# Substitutions in a nanobody against a DUF3168 domain-containing protein

The surface covered by this nanobody consists mostly of β-strands on a DUF3168 domain-containing protein from Pseudomonadota. It is rich in arginines, with exposed leucines and a few glutamates among them, so charged and hydrophobic side chains lie close together.

Target sequence: MSAERSFHAALLAGLRAGLGAQVNAIVQGPSATAAAPYVELGELLAGDWSTKDAAGRELRSLVLIRDGSDVPDRAQALGDAAEAALSSLGPALGDWRLVSLVLIRRRLVRERPGWLVLLEHRARLLAG

Starting nanobody (VHH) sequence: QVQLQESGGGLVQAGGSLRLSCAASRSLSSTSWLNWYRQPPGMQRELVATIYFIGLKMYADSVKGRFTISRDRARNTVYLQMNSLKPEDTGVYYCNAEVDQGGDSPLDEYWGQGTQVTVSS

Computed backbone of the complex, before any changes:
Amino acid sequence: MSAERSFHAALLAGLRAGLGAQVNAIVQGPSATAAAPYVELGELLAGDWSTKDAAGRELRSLVLIRDGSDVPDRAQALGDAAEAALSSLGPALGDWRLVSLVLIRRRLVRERPGWLVLLEHRARLLAG
Amino acid sequence: QVQLQESGGGLVQAGGSLRLSCAASRSLSSTSWLNWYRQPPGMQRELVATIYFIGLKMYADSVKGRFTISRDRARNTVYLQMNSLKPEDTGVYYCNAEVDQGGDSPLDEYWGQGTQVTVSS
């Protein structure tokens, strides 16, 4: 299984375990039918991160959390829970080892109705 | 180092249109987040639009449907098309780039000098 597929599966499983009871859905890509609060996994961006001794991949992920409240408090709390859930991923992801997972950016955006929290992470994986 | 230079601001009547440009001094990585901010008179700077590395575009609620962010990679330029302008759109508009250099270093953040947009009633 590719690093991308292994990481995507782990990301989804981690979010379900950490936030599944708090949100109405965790979806892959845009959803016309999901009711807030919900989590959307954005498309992964992948690149080579091989070392001299091992195949490696660098992945960039975007997690979107949407909440319908007039105030941002629940969206922010769900963002905190998502960060916590992702901090527990790995290290073994099938044939791949998660070497690092770093929060690059977090942004709160006003949407009408509600709020959006964006989380961007960088993952680095090595084969073995 | 990245230098960002905005252009296209000016005085326009309500209902009019302007197109802002932001030229980058060099090509930016595909993982760069490119933003437009504005600072209304007497107010704090606020995010107006973002274009993300996967082509996702985000807009402040106050400008949705009226403003469009776009990127021309060949010209290293980001645009903000502003239609149906209102007096409350008046302010200084800033281009901003958030660039991940690929290491363990903090993100580099670059700002333009700003361009004035004035919308008269």

Nothing here was measured at the bench: both the structures and the changes in binding were computed. Residues are numbered sequentially along each chain, not by an antibody scheme.

In the starting model, the binder's CDR1 lay against the target's Arg60, Arg105 and Arg107, while CDR2 covered the leucines. CDR3 paired its acidic side chains with target arginines, and the framework's Asp61 reached Arg112 in a target loop. Each round altered the best design so far, called the reference, and was compared with it.

## Round 1: D104L

D104L, in CDR3, underperformed the starting design in silico. The binder's Asp104 had formed a salt bridge with the target's Arg122. Leucine is similar in size but has no charge to offer an arginine, and the variant could not be placed on the target with confidence. A hydrophobic side chain may have been a poor match for these polar surroundings. The starting design remained the reference.

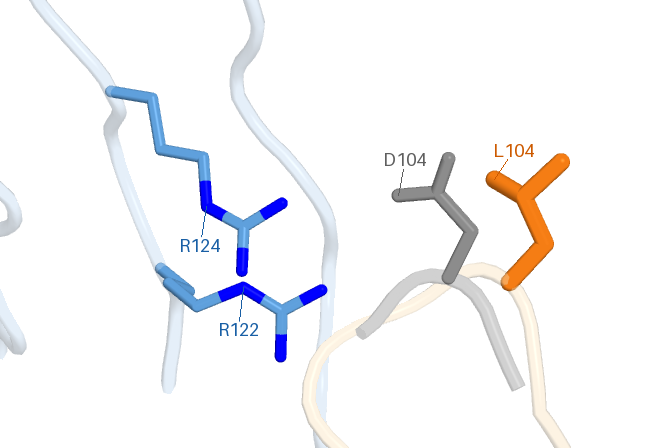
D104L beside the target's Arg122 and Arg124, with the old side chain in gray, the new one in orange and target residues in blue. In every panel, a dashed line is a polar contact in that particular model; the text goes by what most predictions agree on, which may be fewer bonds.

## Round 2: E98Y

The CDR3 substitution E98Y was predicted to impair binding and was dropped. The binder's Glu98 had rested against the target's Arg105 and formed salt bridges with Arg105 and Arg107. No reliable arrangement of the complex emerged with tyrosine. An aromatic ring can stack on arginine, but it is bulkier than glutamate and neutral, so the likely cost was the loss of charge pairing.

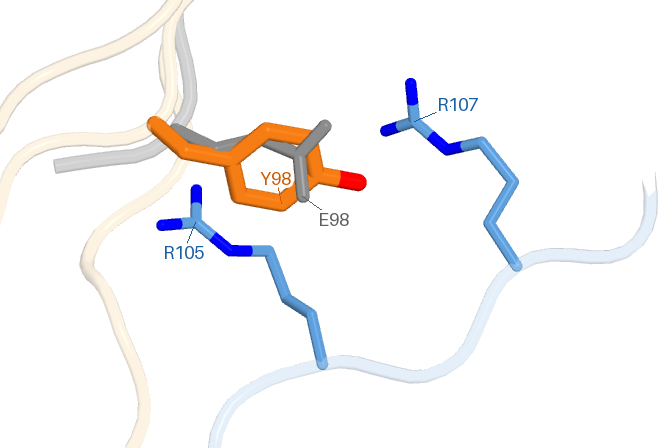
E98Y with the target's Arg105 and Arg107, the variant superimposed on the earlier design's pose.

## Round 3: P106D

P106D, also in CDR3, brought a predicted gain. Neither the proline nor the aspartate kept a consistent contact with the target, so the contacts did not explain the result. Removing proline frees the backbone, and an extra negative charge might suit an arginine-rich surface from a distance, but both ideas are conjecture. The design with Asp106 became the reference.

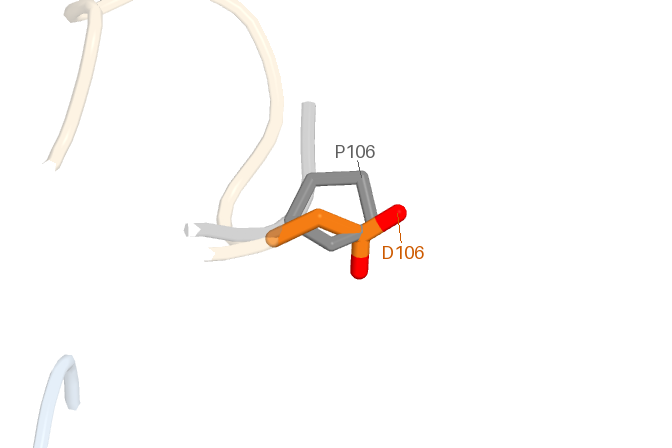
P106D on the binder, with no target residue near enough to be drawn.

## Round 4: F53L and L56V

Made together in CDR2, F53L and L56V produced a large predicted loss. The binder's Phe53 had nestled among the target's Leu45, Arg60, Leu62 and Glu120, whereas its Leu56 only grazed the target's Leu64 and Leu118. The variant's position on the target was too uncertain for new contacts to be read.

Both substitutions kept a hydrophobic side chain while shrinking it. The broader contacts of Phe53 made the loss of its ring the stronger suspect, although this round could not separate the two changes. The pair was discarded.

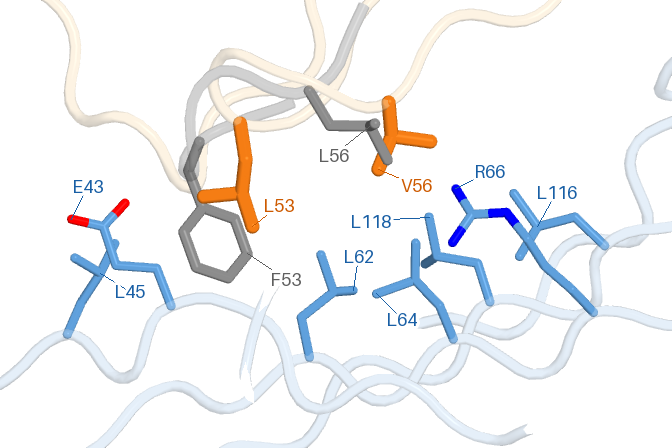
F53L and L56V amid target residues including Leu45, Leu62, Leu64 and Leu118.

## Round 5: L107F

L107F was predicted to be strongly deleterious. In the reference, Leu107 of the binder's CDR3 leaned on the target's Arg105, whose long aliphatic stem offers a surface for nonpolar packing. The phenylalanine variant gave no dependable model of the complex. Its larger, rigid ring may not have fitted where the branched leucine did, and Leu107 was kept.

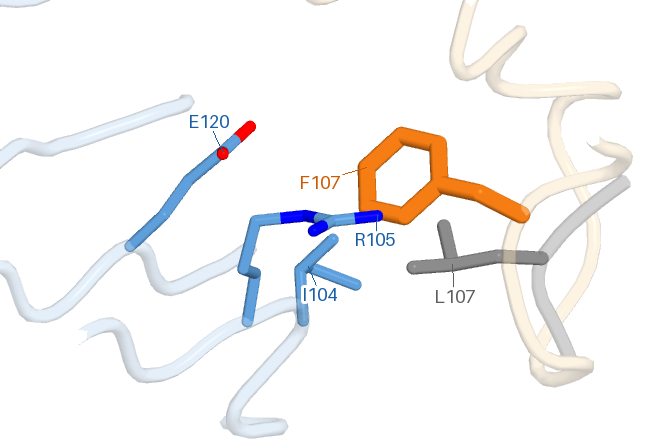
L107F near the target's Ile104, Arg105 and Glu120.

## Round 6: T31S

With T31S in CDR1, the design underperformed the reference in silico by a wide margin. The binder's Thr31 had packed against the target's Arg60 and made a backbone hydrogen bond to the target's Arg105. How the serine variant sat on the target was left unresolved.

Serine retains the hydroxyl and lacks only a methyl group. That methyl may have supplied useful packing, or threonine's β-branching may have helped hold the loop in shape. The reference was unchanged.

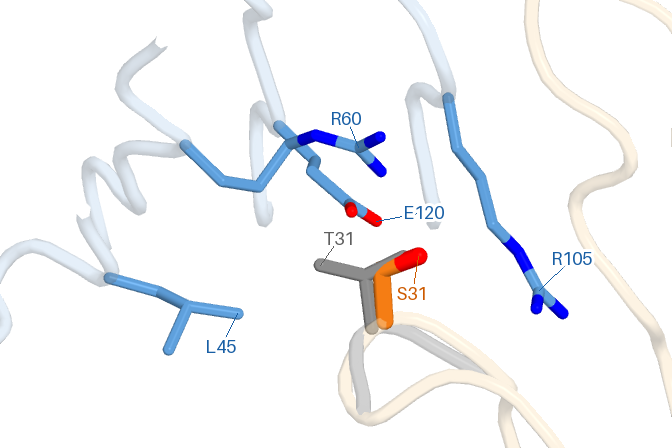
T31S with the target's Leu45, Arg60, Arg105 and Glu120.

## Round 7: Y52T

Y52T, in CDR2, was predicted to improve binding. The binder's Tyr52 had hydrogen-bonded to the target's Arg107 and lain against its Leu118. The much shorter threonine met the target's Leu62 instead, and the binder's Leu56 settled onto Leu118.

Other contacts disappeared: the binder's Asn35 and Thr50 lost their hydrogen bonds to the target's Arg107, and its Asp61 no longer packed against the target's Arg112. One reading is that removing the bulky ring let CDR2 sit better on the leucine patch, which outweighed those losses. Thr52 joined Asp106 in the new reference.

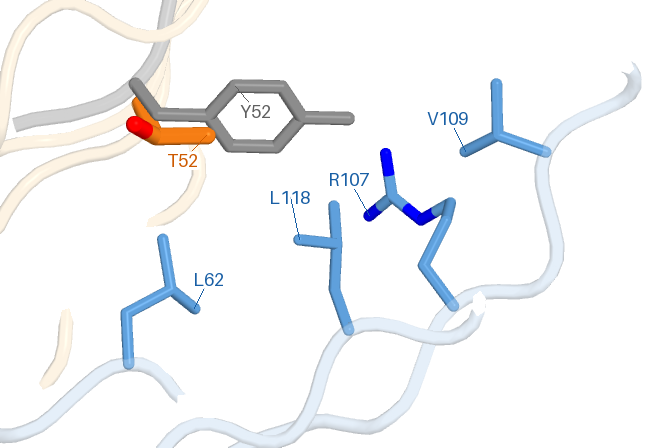
Y52T among the target's Leu62, Arg107, Val109 and Leu118.

## Round 8: D104E

D104E was predicted to be neutral. In the current reference, the binder's Asp104 no longer held its original salt bridge or any other persistent target contact. The longer glutamate just brushed the target's Val102, and the binder's Asp61 regained its packing against the target's Arg112. Extending an acid that was largely out of contact apparently mattered little, and the substitution was not adopted.

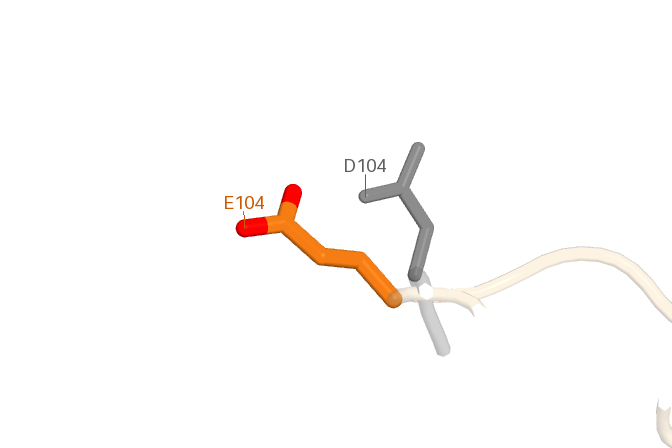
D104E in the binder's CDR3, where no target residue lies close enough to appear.

## Round 9: W33Y

A large predicted loss followed W33Y in CDR1. The binder's Trp33 had spread across the target's Arg105, Arg107 and Leu118 while hydrogen-bonding to its Glu120. Tyrosine kept the arginine contacts and the hydrogen bond, and also packed against Glu120, but it did not reach Leu118.

Elsewhere, the binder's Leu56 came off the target's Leu118 and its Asp100 came off the target's Ile104. A restored hydrogen bond from the binder's Thr50 to the target's Arg107 did not compensate, nor did packing of its Asp61 on the target's Arg112. The broad indole was probably needed to span the charged and hydrophobic parts of the site, so Trp33 stayed.

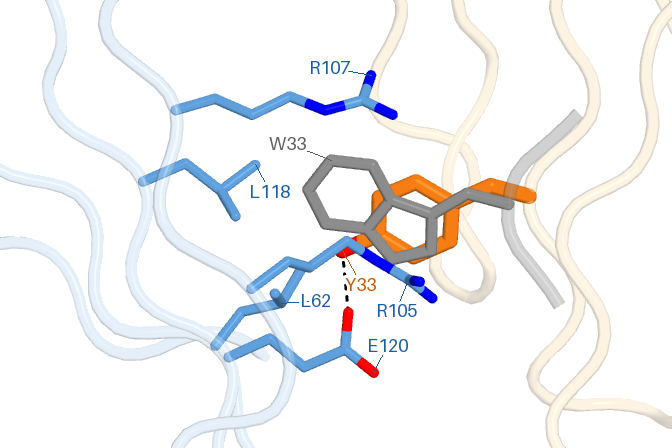
W33Y against the target's Leu62, Arg105, Arg107, Leu118 and Glu120.

## Round 10: S30T

S30T, in CDR1, performed about as well as the reference in silico. Serine and threonine alike made only glancing contact with the target's Leu45, suggesting that the added methyl found little to pack against. The binder's Thr50 recovered its hydrogen bond to the target's Arg107 and its Asp61 again lay against the target's Arg112, with no evident benefit. The reference kept Ser30.

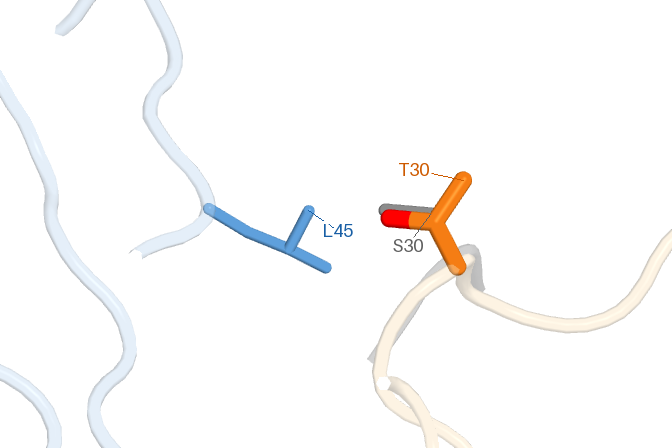
S30T next to the target's Leu45.

## Round 11: G102F

The CDR3 substitution G102F was predicted to be deleterious. The binder's Gly102 had made a backbone hydrogen bond to the target's Arg124. Phenylalanine lay instead against the target's Ala46, Gly47 and Glu58.

The neighbors changed partners too. The backbone hydrogen bond of the binder's Gly103 switched from the target's Arg122 to its Glu58, and the binder's Asp100 lost its packing against the target's Ile104. The ring seems to have found a new surface at the price of drawing the loop out of a better position. Gly102 was retained.

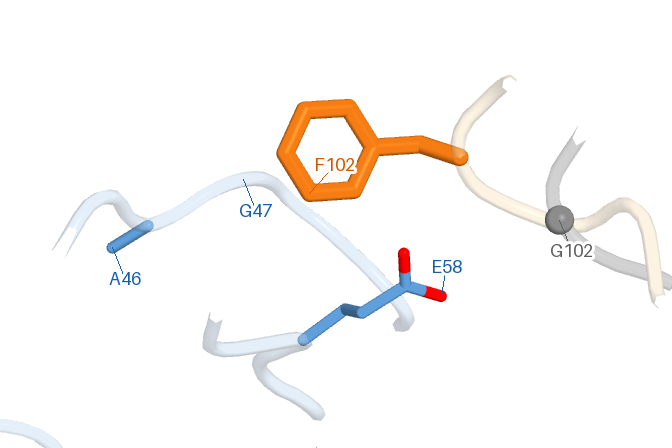
G102F with the target's Ala46, Gly47 and Glu58, the old binder overlaid on the new pose.

## Round 12: F53Q

F53Q was predicted to impair binding severely. The ring of the binder's Phe53 had contacted the target's Leu45, Arg60, Ser61, Leu62 and Glu120. Glutamine preserved only the packing on Leu45 and added a hydrogen bond to Glu120, while the binder's Asp100 slipped off the target's Ile104. A polar contact appeared to be a poor exchange for a flat hydrophobic group covering this part of the sheet. The reference stood.

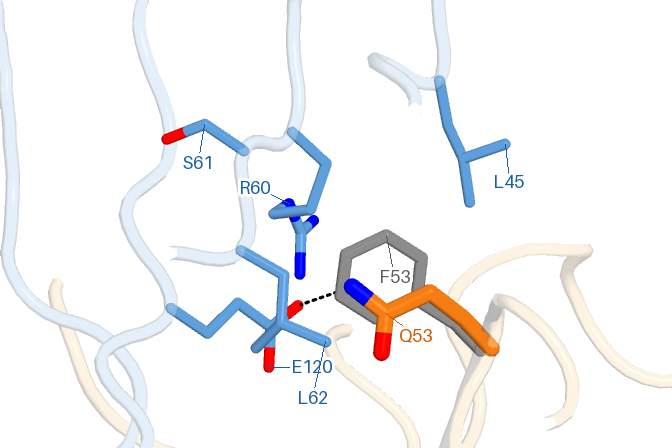
F53Q surrounded by the target's Leu45, Arg60, Ser61, Leu62 and Glu120.

## Round 13: L56V and D104S

The combination of L56V in CDR2 and D104S in CDR3 outperformed the reference in silico. The binder's Leu56 had touched the target's Leu64 and Leu118; valine kept only Leu64, and the binder's nearby Ile54 gained contact with the target's Gly42. In CDR3, Ser104 lightly touched the target's Arg122 where aspartate had had no lasting partner, and the binder's Gly103 lost its backbone hydrogen bond to that arginine.

Valine may have let CDR2 settle differently, while serine kept position 104 polar, unlike the leucine of round 1. Neither substitution was tested alone, so the credit belongs to the pair. The presence of Val56 in an improved design did strengthen the suspicion that F53L drove the loss in round 4, although the background had changed since then. Both substitutions were carried forward.

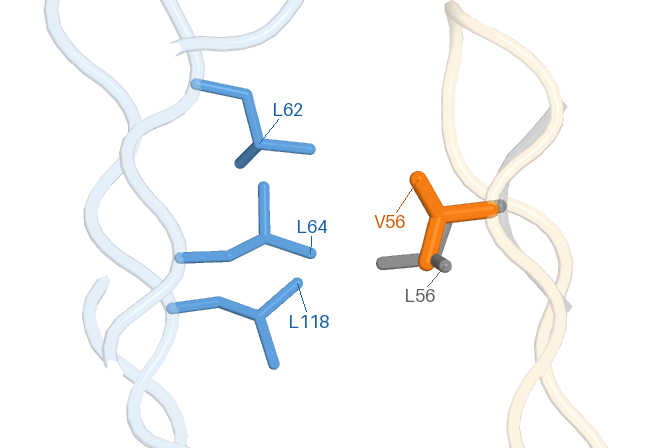
L56V with the target's Leu62, Leu64 and Leu118.

## Round 14: I54K

I54K, in CDR2, led to a large predicted loss and was rejected. The binder's Ile54 had rested on the target's Gly42 and Leu62, and the lysine variant yielded no trustworthy binding geometry. Plausibly, lysine gave up compact hydrophobic packing while bringing a positive charge toward a surface already crowded with arginines.

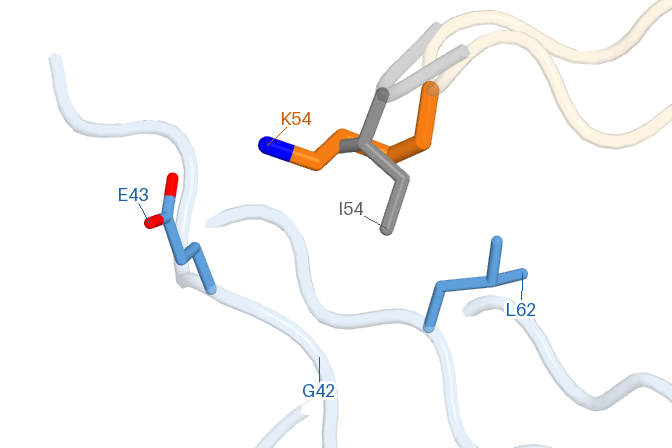
I54K near the target's Gly42, Glu43 and Leu62.

## Round 15: F53S

F53S underperformed the reference in silico. Serine gave up the packing of the binder's Phe53 against the target's Leu45, Arg60, Leu62 and Glu120, and offered only a hydrogen bond to Glu120. Meanwhile, the binder's Ile54 reached the target's Leu45 and its Val56 reached the target's Leu62.

The small serine may have let these neighbors cover some of the vacated surface. That would fit a milder loss than with glutamine, though the two were compared with different references. Phe53 was kept.

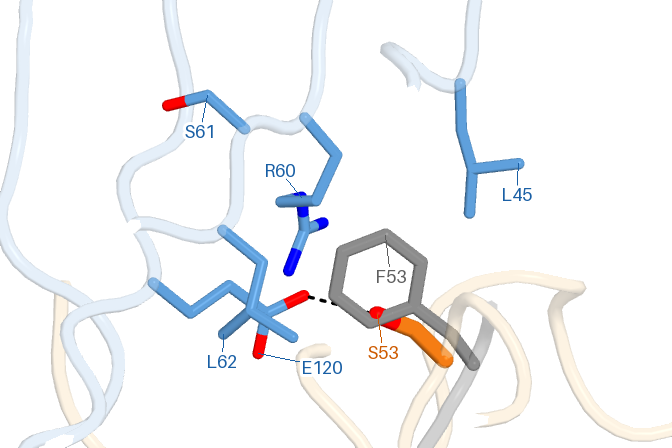
F53S with the target's Leu45, Arg60, Ser61, Leu62 and Glu120.

## Round 16: S30D

S30D gave neither a predicted gain nor a loss. Like serine and threonine before it, aspartate at this CDR1 position only skimmed the target's Leu45. The added charge found no arginine partner, consistent with a tolerant position at the rim of the interface. It was not carried forward.

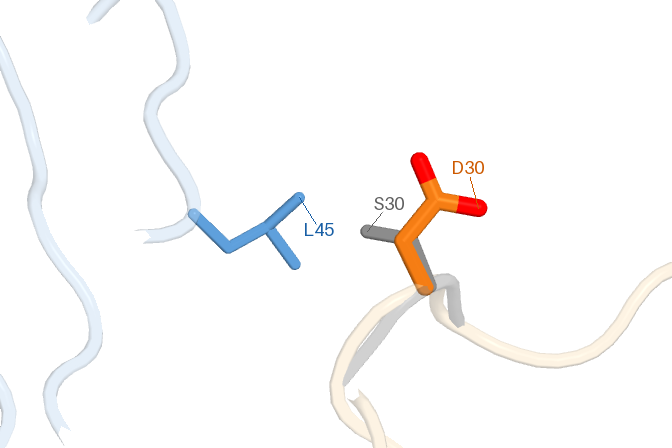
S30D alongside the target's Leu45.

## The final design: Y52T, L56V, D104S and P106D

The best design overall came from round 13. It far outperformed the starting nanobody in silico, although confidence in its modelled interface was only moderate.

Final sequence: QVQLQESGGGLVQAGGSLRLSCAASRSLSSTSWLNWYRQPPGMQRELVATITFIGVKMYADSVKGRFTISRDRARNTVYLQMNSLKPEDTGVYYCNAEVDQGGSSDLDEYWGQGTQVTVSS

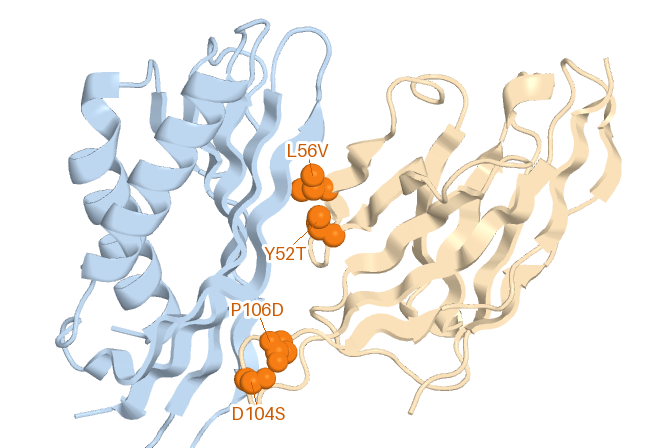
The whole final complex, with the target in pale blue, the binder in pale orange and the side chains that differ from the start as orange spheres.

## What this target wants from a binder

The predictions favored large aromatic side chains at binder positions 33 and 53. Trp33 linked the target's Arg105 and Arg107 with its Leu62, Leu118 and Glu120, while Phe53 covered the target's Leu45, Arg60, Leu62 and Glu120. Around them, the preferred CDR2 placed compact, β-branched Thr52, Ile54 and Val56 on the leucine patch. The binder's Thr31 and Leu107 packed against target arginines, and each fared badly with even a conservative replacement.

In CDR3, the predictions favored an acid at position 98, paired with the target's Arg107, and glycine at 102, whose backbone bonded to the target's Arg124. The binder's Asp100 and Asp61 also formed salt bridges, and its Met58 covered the target's Val109, Leu116 and Leu118, but these three were never varied. Aspartate was preferred to proline at binder position 106 without any stable contact, and positions 30 and 104 accepted the polar alternatives tried.

The modelled results argued against shrinking either aromatic anchor, placing lysine at 54 or leucine at 104, and introducing aromatic rings at 98, 102 or 107. Added hydrogen bonds were a poor guide to predicted binding on this surface, and they did not rescue designs that gave up packing at Trp33 or Phe53.